Target, a bacterial trans-aconitate 2-methyltransferase: MADWDPAQYLKFEDQRARPAIDLLGRVDLTAPGDIVDLGCGAGNITRLVAQRFPGRGIVGVDSSPEMLAQARAALPGARFVEGDIARVAPSAPPALIFSNAALHWLDDHQALFPALLGRLAAGGVLAVQMPRNHGAPSHAAMVEASRLPRFRDKLAAVVRESPVAAPAAYYEMLAPHAARLDIWETEYLHVLEGANPVVEWTKGTALRPLLAALDEHERAEFLEEYGGRVAAAYPKAADGKTPFPFRRSFLVATAR

Starting binder, an 86-residue minibinder: MERVKLLTREYGNYTLDFYQYTNPEAEPPQAQIEVEVRDKETGKLVKVVYKEIQVDKPDDLDLREREDFKENIEEIYEAAVKLLES

Folding the sequences together gives this model.
Amino acid sequence: MADWDPAQYLKFEDQRARPAIDLLGRVDLTAPGDIVDLGCGAGNITRLVAQRFPGRGIVGVDSSPEMLAQARAALPGARFVEGDIARVAPSAPPALIFSNAALHWLDDHQALFPALLGRLAAGGVLAVQMPRNHGAPSHAAMVEASRLPRFRDKLAAVVRESPVAAPAAYYEMLAPHAARLDIWETEYLHVLEGANPVVEWTKGTALRPLLAALDEHERAEFLEEYGGRVAAAYPKAADGKTPFPFRRSFLVATAR
Amino acid sequence: MERVKLLTREYGNYTLDFYQYTNPEAEPPQAQIEVEVRDKETGKLVKVVYKEIQVDKPDDLDLREREDFKENIEEIYEAAVKLLES
């Protein structure tokens, strides 16, 4: 988290903002209280949340001091707390806990999601989007490359199974404590430009822990192995662009 | 962002360290209290609980000088204890 490269992520920012907009479109707030943006990064999505709900206090939480420095500069009217999003809590119950593309980094969703819902004001909302793309060729390629003898010793403990469960599991976690619960998935077709754009996409997200475990020479070799696999799995269309399907899981839960 | 330690309390097997964070450059100026909760035996950070403090002007940024300082401390302390007991 502390070594996350915002420049790499921002190459695709417009395409990555769409899930947050789709999530926000399903959120309605009637309960009193502030908004918490868990995993706010540089504040790009926090700005969208502020625009959606003008007049509410907003607190962004992120573990990266570098990201928060950018967020404070970009959003001087918003508040920010540095910390592990699994451990930071407001003193007063919020009206909304919003988390876009952050909770999939945390384990133990069975404990985490009911705890998040329980922190809300009565009638408050938990709104979450997470990538659920671990069944895709881009993820399979990452796992396969990580198991090559050249990389296996360094990467075996770094590559982990996604903690993101199927939608029905979140129903079981949350339904006993929710007044309303809406769970769905969207498969986005991103149409990417560049020589091998799936590599550039994943370098800013799923590949980060793997690349952080490798030295500069090993990173270049790993990206060559990974790049060959994803180029084969995601061939260019006739117009030279790369269609890239990507599944995301969504939930909106209203606390009792 | 300026960080100032305010006080320490204990609750059960936890140490609670209270900090003031201020951002005088924000519009309006911002202050908050953050409580870092640590397990006494392991030393590990277990929870961070925060409370936003309404600040109308920069002179109000020293939370220790405010009339409501003790109330603010008790409120966030009670909130932290509640979260640890749940």

The site lay along exposed strands and loops of the target, where Val59, Val81, Val88 and Pro90 formed a nonpolar patch flanked by Asp34, Arg79, Arg87 and Arg119. The binder's fourth strand paired with the target backbone at Arg87, Ala89 and Ser91, while its third strand lay against the stretch from Pro76 to Val81. Every structure and effect on binding described here was computed, not measured.

Bearing the Q32V swap, the binder was predicted to bind far less strongly than the starting design. Gln32, on its third strand, had hydrogen-bonded to the backbone of the target's Phe80, and with valine no reliable bound structure emerged. A short, branched side chain may simply have lacked the reach to engage the target from here.

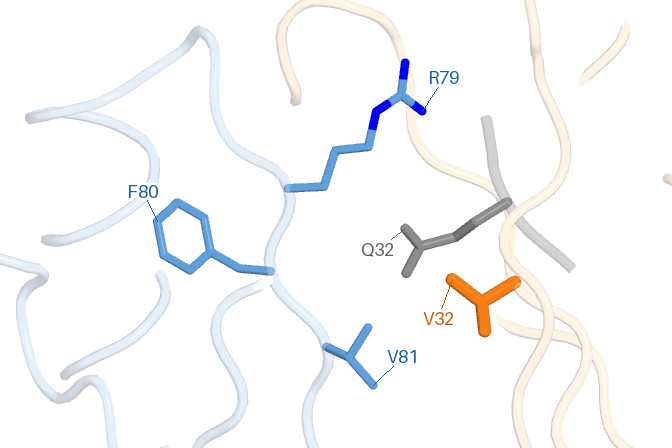
Q32V beside the target's Arg79, Phe80 and Val81, with the old side chain in gray, the new one in orange and target residues in blue. Throughout, dashed lines are the polar contacts of just the one model drawn; a bond that most other predictions lack is treated as absent in the text.

For L45Y/Y50M, the computed effect on binding was strongly unfavorable, and the binder could not be placed with confidence. Its Leu45, in a loop, had made a backbone hydrogen bond to the target's Arg87. Its Tyr50, on the fourth strand, had covered the whole nonpolar patch while pairing through its backbone with Ala89 and Ser91. Losing that broad ring was the likelier problem, although the swaps were not separated.

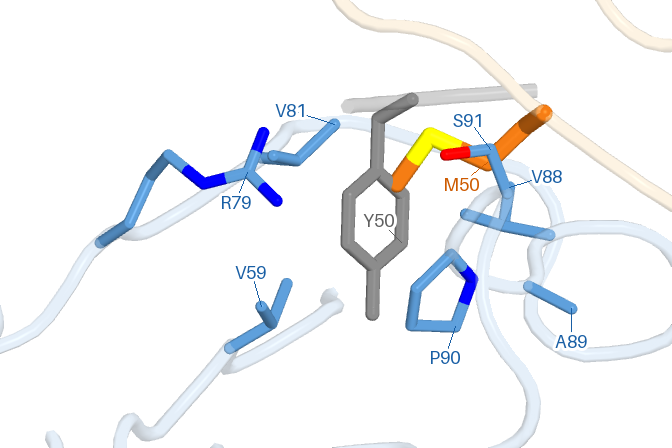
Y50M among the target's Val59, Val81, Val88, Ala89 and Pro90.

Following L45M, the target was expected to be bound far better, and this variant became the working design. Methionine kept the same backbone hydrogen bond to the target's Arg87 and added no new contact, so the contacts did not explain the gain.

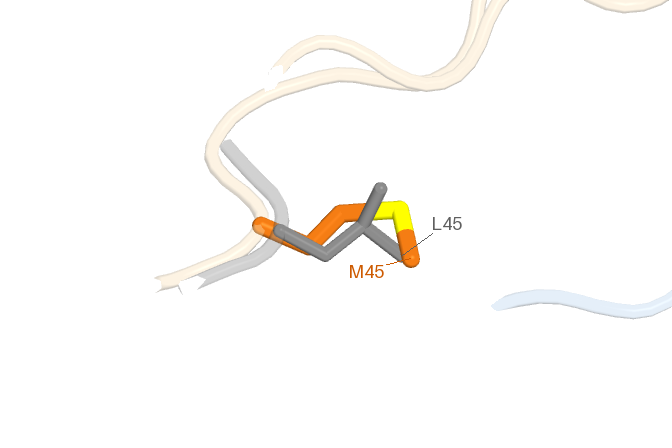
L45M, with no target residue near enough to be drawn.

The next change was E34F/E52L, and the modelled outcome was essentially no change. On the binder's third strand, Phe34 rested on the target's Val81 as Glu34 had. On the fourth, Leu52 kept the packing against the target's Val59 and Arg79 while removing a negative charge near its Asp34. However, the binder's Gln32 and Ile53 lost their hydrogen bonds to Phe80 and Arg79, perhaps offsetting any relief of repulsion. Neither swap was kept.

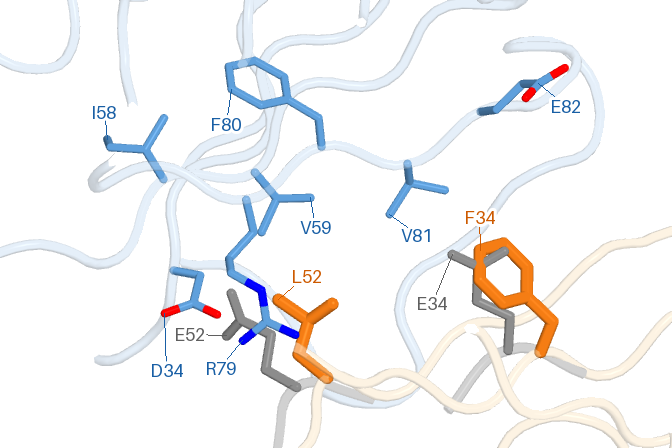
E52L and E34F near the target's Asp34, Val59, Arg79 and Val81.

The V49T/I53Y variant's affinity was estimated to be far lower than the working design's. The binder's Val49 had leaned on the target's Ser91, and Ile53, in the loop after the fourth strand, had made a backbone hydrogen bond to Arg79. No dependable complex was obtained, leaving it unclear whether the polar threonine, the bulky tyrosine or both were responsible.

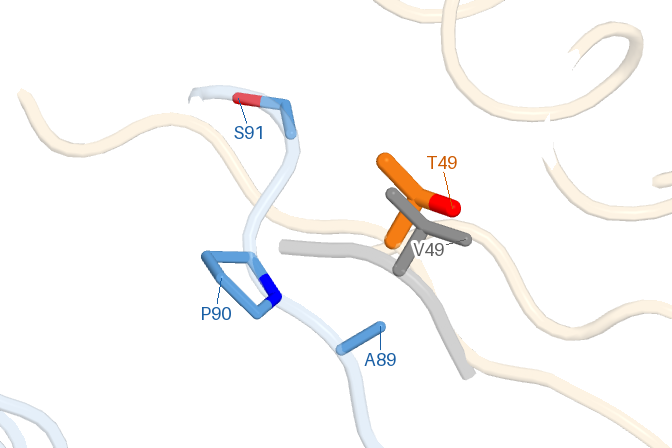
V49T near the target's Ala89, Pro90 and Ser91, with the variant overlaid on the earlier design's pose.

The model suggested that V48M/Y50I hindered recognition of the target. Both fourth-strand positions kept their backbone pairing, and Met48 sat against the target's Val88 as valine had. Ile50, though, reached only Val59 and Pro90, giving up tyrosine's contacts with Val81 and Val88 and its packing on Ala89. The binder's Gln32 also switched its hydrogen bond from Phe80 to Arg79, and Glu52 came away from Val59. I would suspect the poorer coverage of the patch, though Y50I was never tested alone.

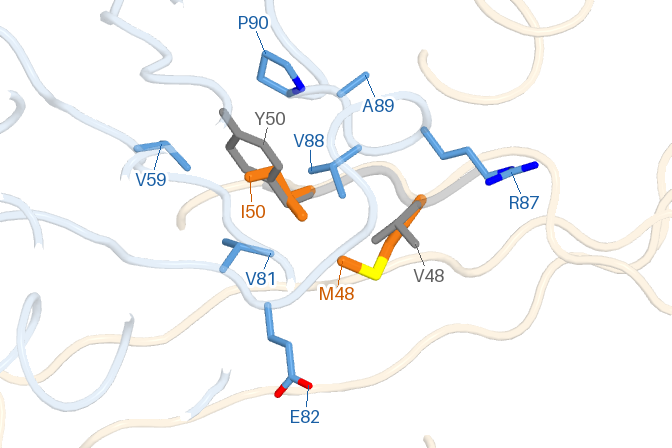
Y50I and V48M against the target's Val59, Val81, Val88 and Pro90.

With E34S, the binder was predicted to hold the target less strongly. Its Glu34 had lain against the target's Val81, whereas serine made no lasting contact, and the hydrogen bonds from the binder's Ala31, Gln32 and Ile53 to Arg79 and Phe80 disappeared. Since both glutamate and phenylalanine reached Val81, size seemed to matter more than charge here.

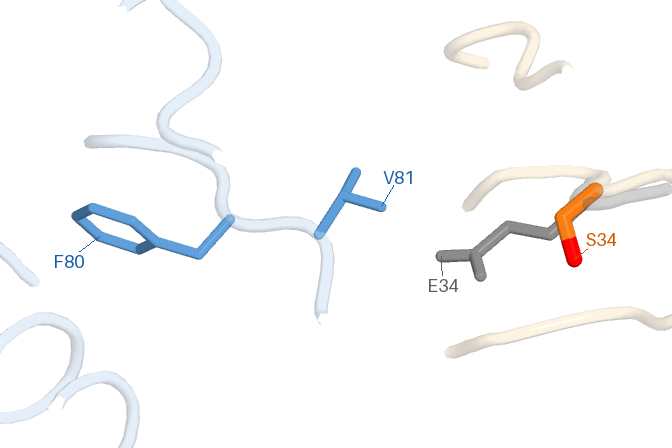
E34S beside the target's Phe80 and Val81.

The calculated effect of Q30N on binding was about nil. The shorter amide, on the third strand, still touched the target's Arg79 but lost glutamine's hydrogen bond to the Ala78 backbone. Meanwhile the binder's Glu27 gained packing and a backbone hydrogen bond with Pro76, which may have compensated. The working design kept Gln30.

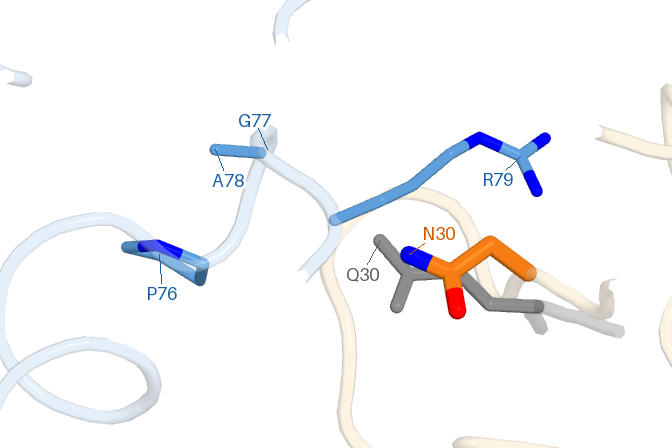
Q30N alongside the target's Pro76, Gly77, Ala78 and Arg79.

After I53M, the target was expected to be bound worse than by the working design. The backbone hydrogen bond to the target's Arg79 survived, so the contacts offered no explanation. Isoleucine may have supported the binder's own loop better than the more flexible methionine.

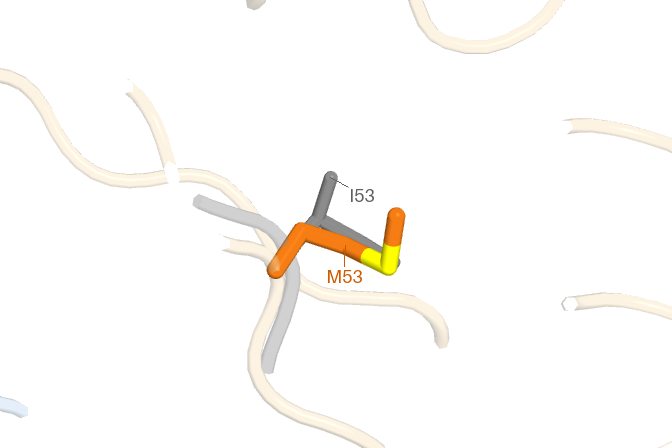
I53M, with no target residue within drawing range.

Then came K47L, and the computed outcome was an improvement. Lys47, on the binder's fourth strand, had held a positive charge close to the target's Arg119. Leucine only grazed Arg87 and Ala89, so the benefit probably came more from removing repulsion than from new packing. K47L joined L45M in the working design.

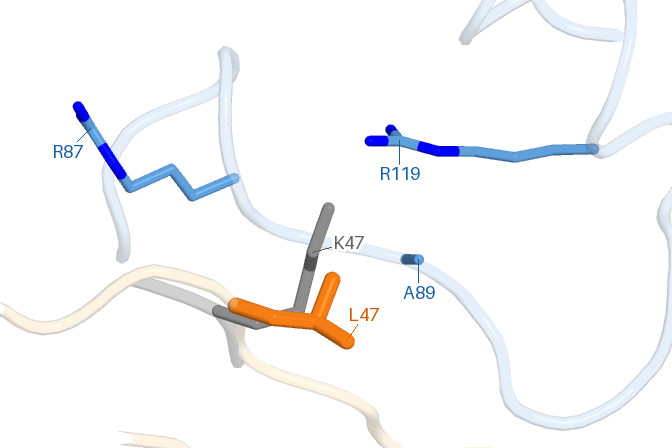
K47L near the target's Arg87, Ala89 and Arg119.

Affinity for Q32E/V49G was estimated to fall far below the working design's, with no convincing bound arrangement. Glutamate lacks the amide hydrogens with which the binder's Gln32 could donate to the target's Phe80 backbone. Glycine removed the side chain that had met Ser91, and it also tends to destabilize strands. Either could have done the damage.

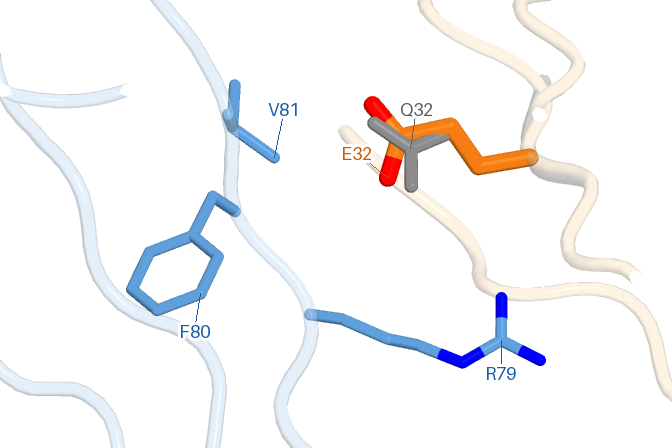
Q32E by the target's Arg79, Phe80 and Val81, with the variant superimposed on the earlier design's pose.

In the model, L47D/I53M severely hindered recognition. The binder's Asp47 merely brushed the target's Arg87 and formed no salt bridge to Arg119. Met53 was left with only a glancing contact to Arg79, and Met45 lost its backbone hydrogen bond to Arg87. I53M had already been unfavorable alone, so aspartate's share was uncertain, but nothing suggested that a negative charge helped.

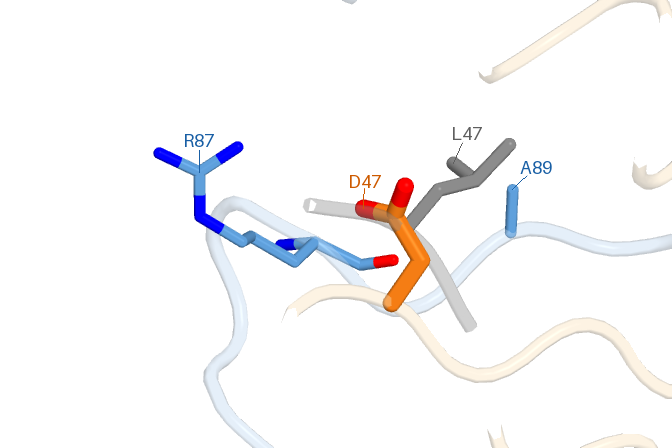
L47D beside the target's Arg87 and Ala89.

Carrying Q32H/E52L, the binder was predicted to bind more strongly, and both swaps entered the working design. Its His32 traded the hydrogen bond to the target's Phe80 for packing on Val81. Leu52 stayed against Val59 and Arg79, shedding both the repulsion from Asp34 and a salt bridge that Glu52 had by then formed with Arg79. The binder's Ile53 also lost its bond to Arg79. Nonpolar contact and charge relief apparently outweighed those losses, but since E52L had also appeared in a neutral pair, neither swap could take sole credit.

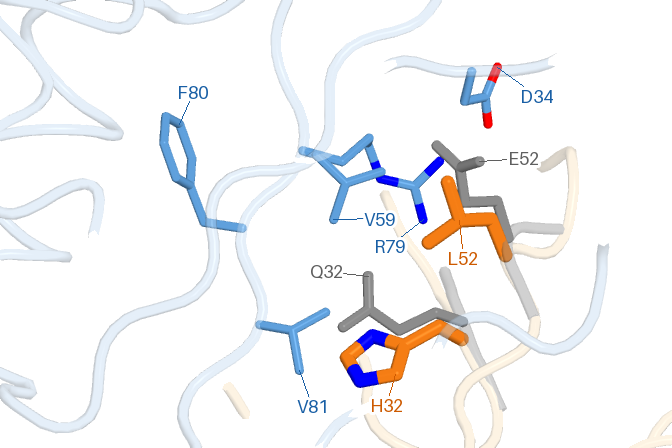
E52L and Q32H near the target's Asp34, Val59, Arg79 and Val81.

For Q30V/A31S, the modelled effect on binding was strongly unfavorable, and the pair was dropped. On the third strand, Val30 still met the target's Arg79 and now touched Gly77, while Ser31 kept alanine's backbone hydrogen bond to Arg79. These contacts did not account for so large a decline.

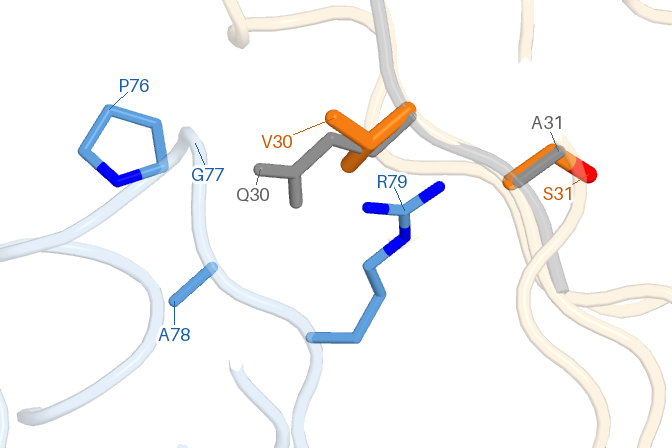
Q30V and A31S along the target's Pro76 to Arg79, with the old binder overlaid on the new pose.

The best design overall carried Q32H/L45M/K47L/E52L. It had a confidently modelled interface and was predicted to bind far better than the start.

Final binder: MERVKLLTREYGNYTLDFYQYTNPEAEPPQAHIEVEVRDKETGKMVLVVYKLIQVDKPDDLDLREREDFKENIEEIYEAAVKLLES

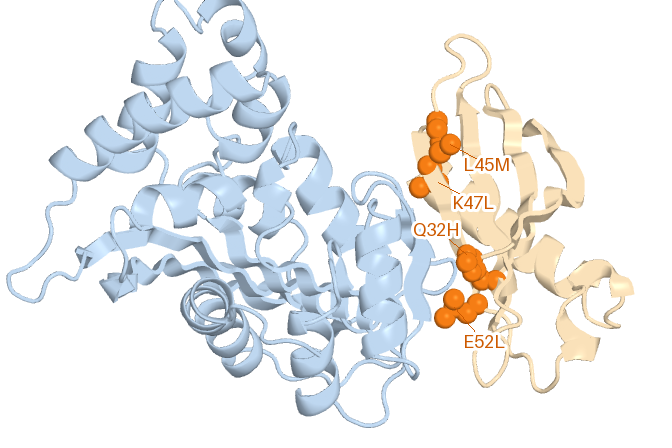
The whole final complex, with the target in pale blue, the binder in pale orange and the side chains changed from the start as orange spheres.

For this target, the predictions favored a binder strand paired with the backbone of Arg87, Ala89 and Ser91 through Val48 and Tyr50, with the tyrosine ring spread over Val59, Val81, Val88 and Pro90. They favored uncharged, nonpolar side chains at binder position 47, near the target's Arg119, and at 52, near its Asp34, the latter together with histidine at 32 against Val81. Binder position 34 appeared to need enough length to reach Val81, and position 30 accepted either amide. Methionine was preferred at 45 and isoleucine at 53, for reasons the contacts left open. The predictions argued against like charges facing each other, valine at 32 and serine at 34. On the weaker evidence of paired swaps, they also argued against replacing Tyr50 or Val49, putting an acid at 32 or 47, and combining valine at 30 with serine at 31.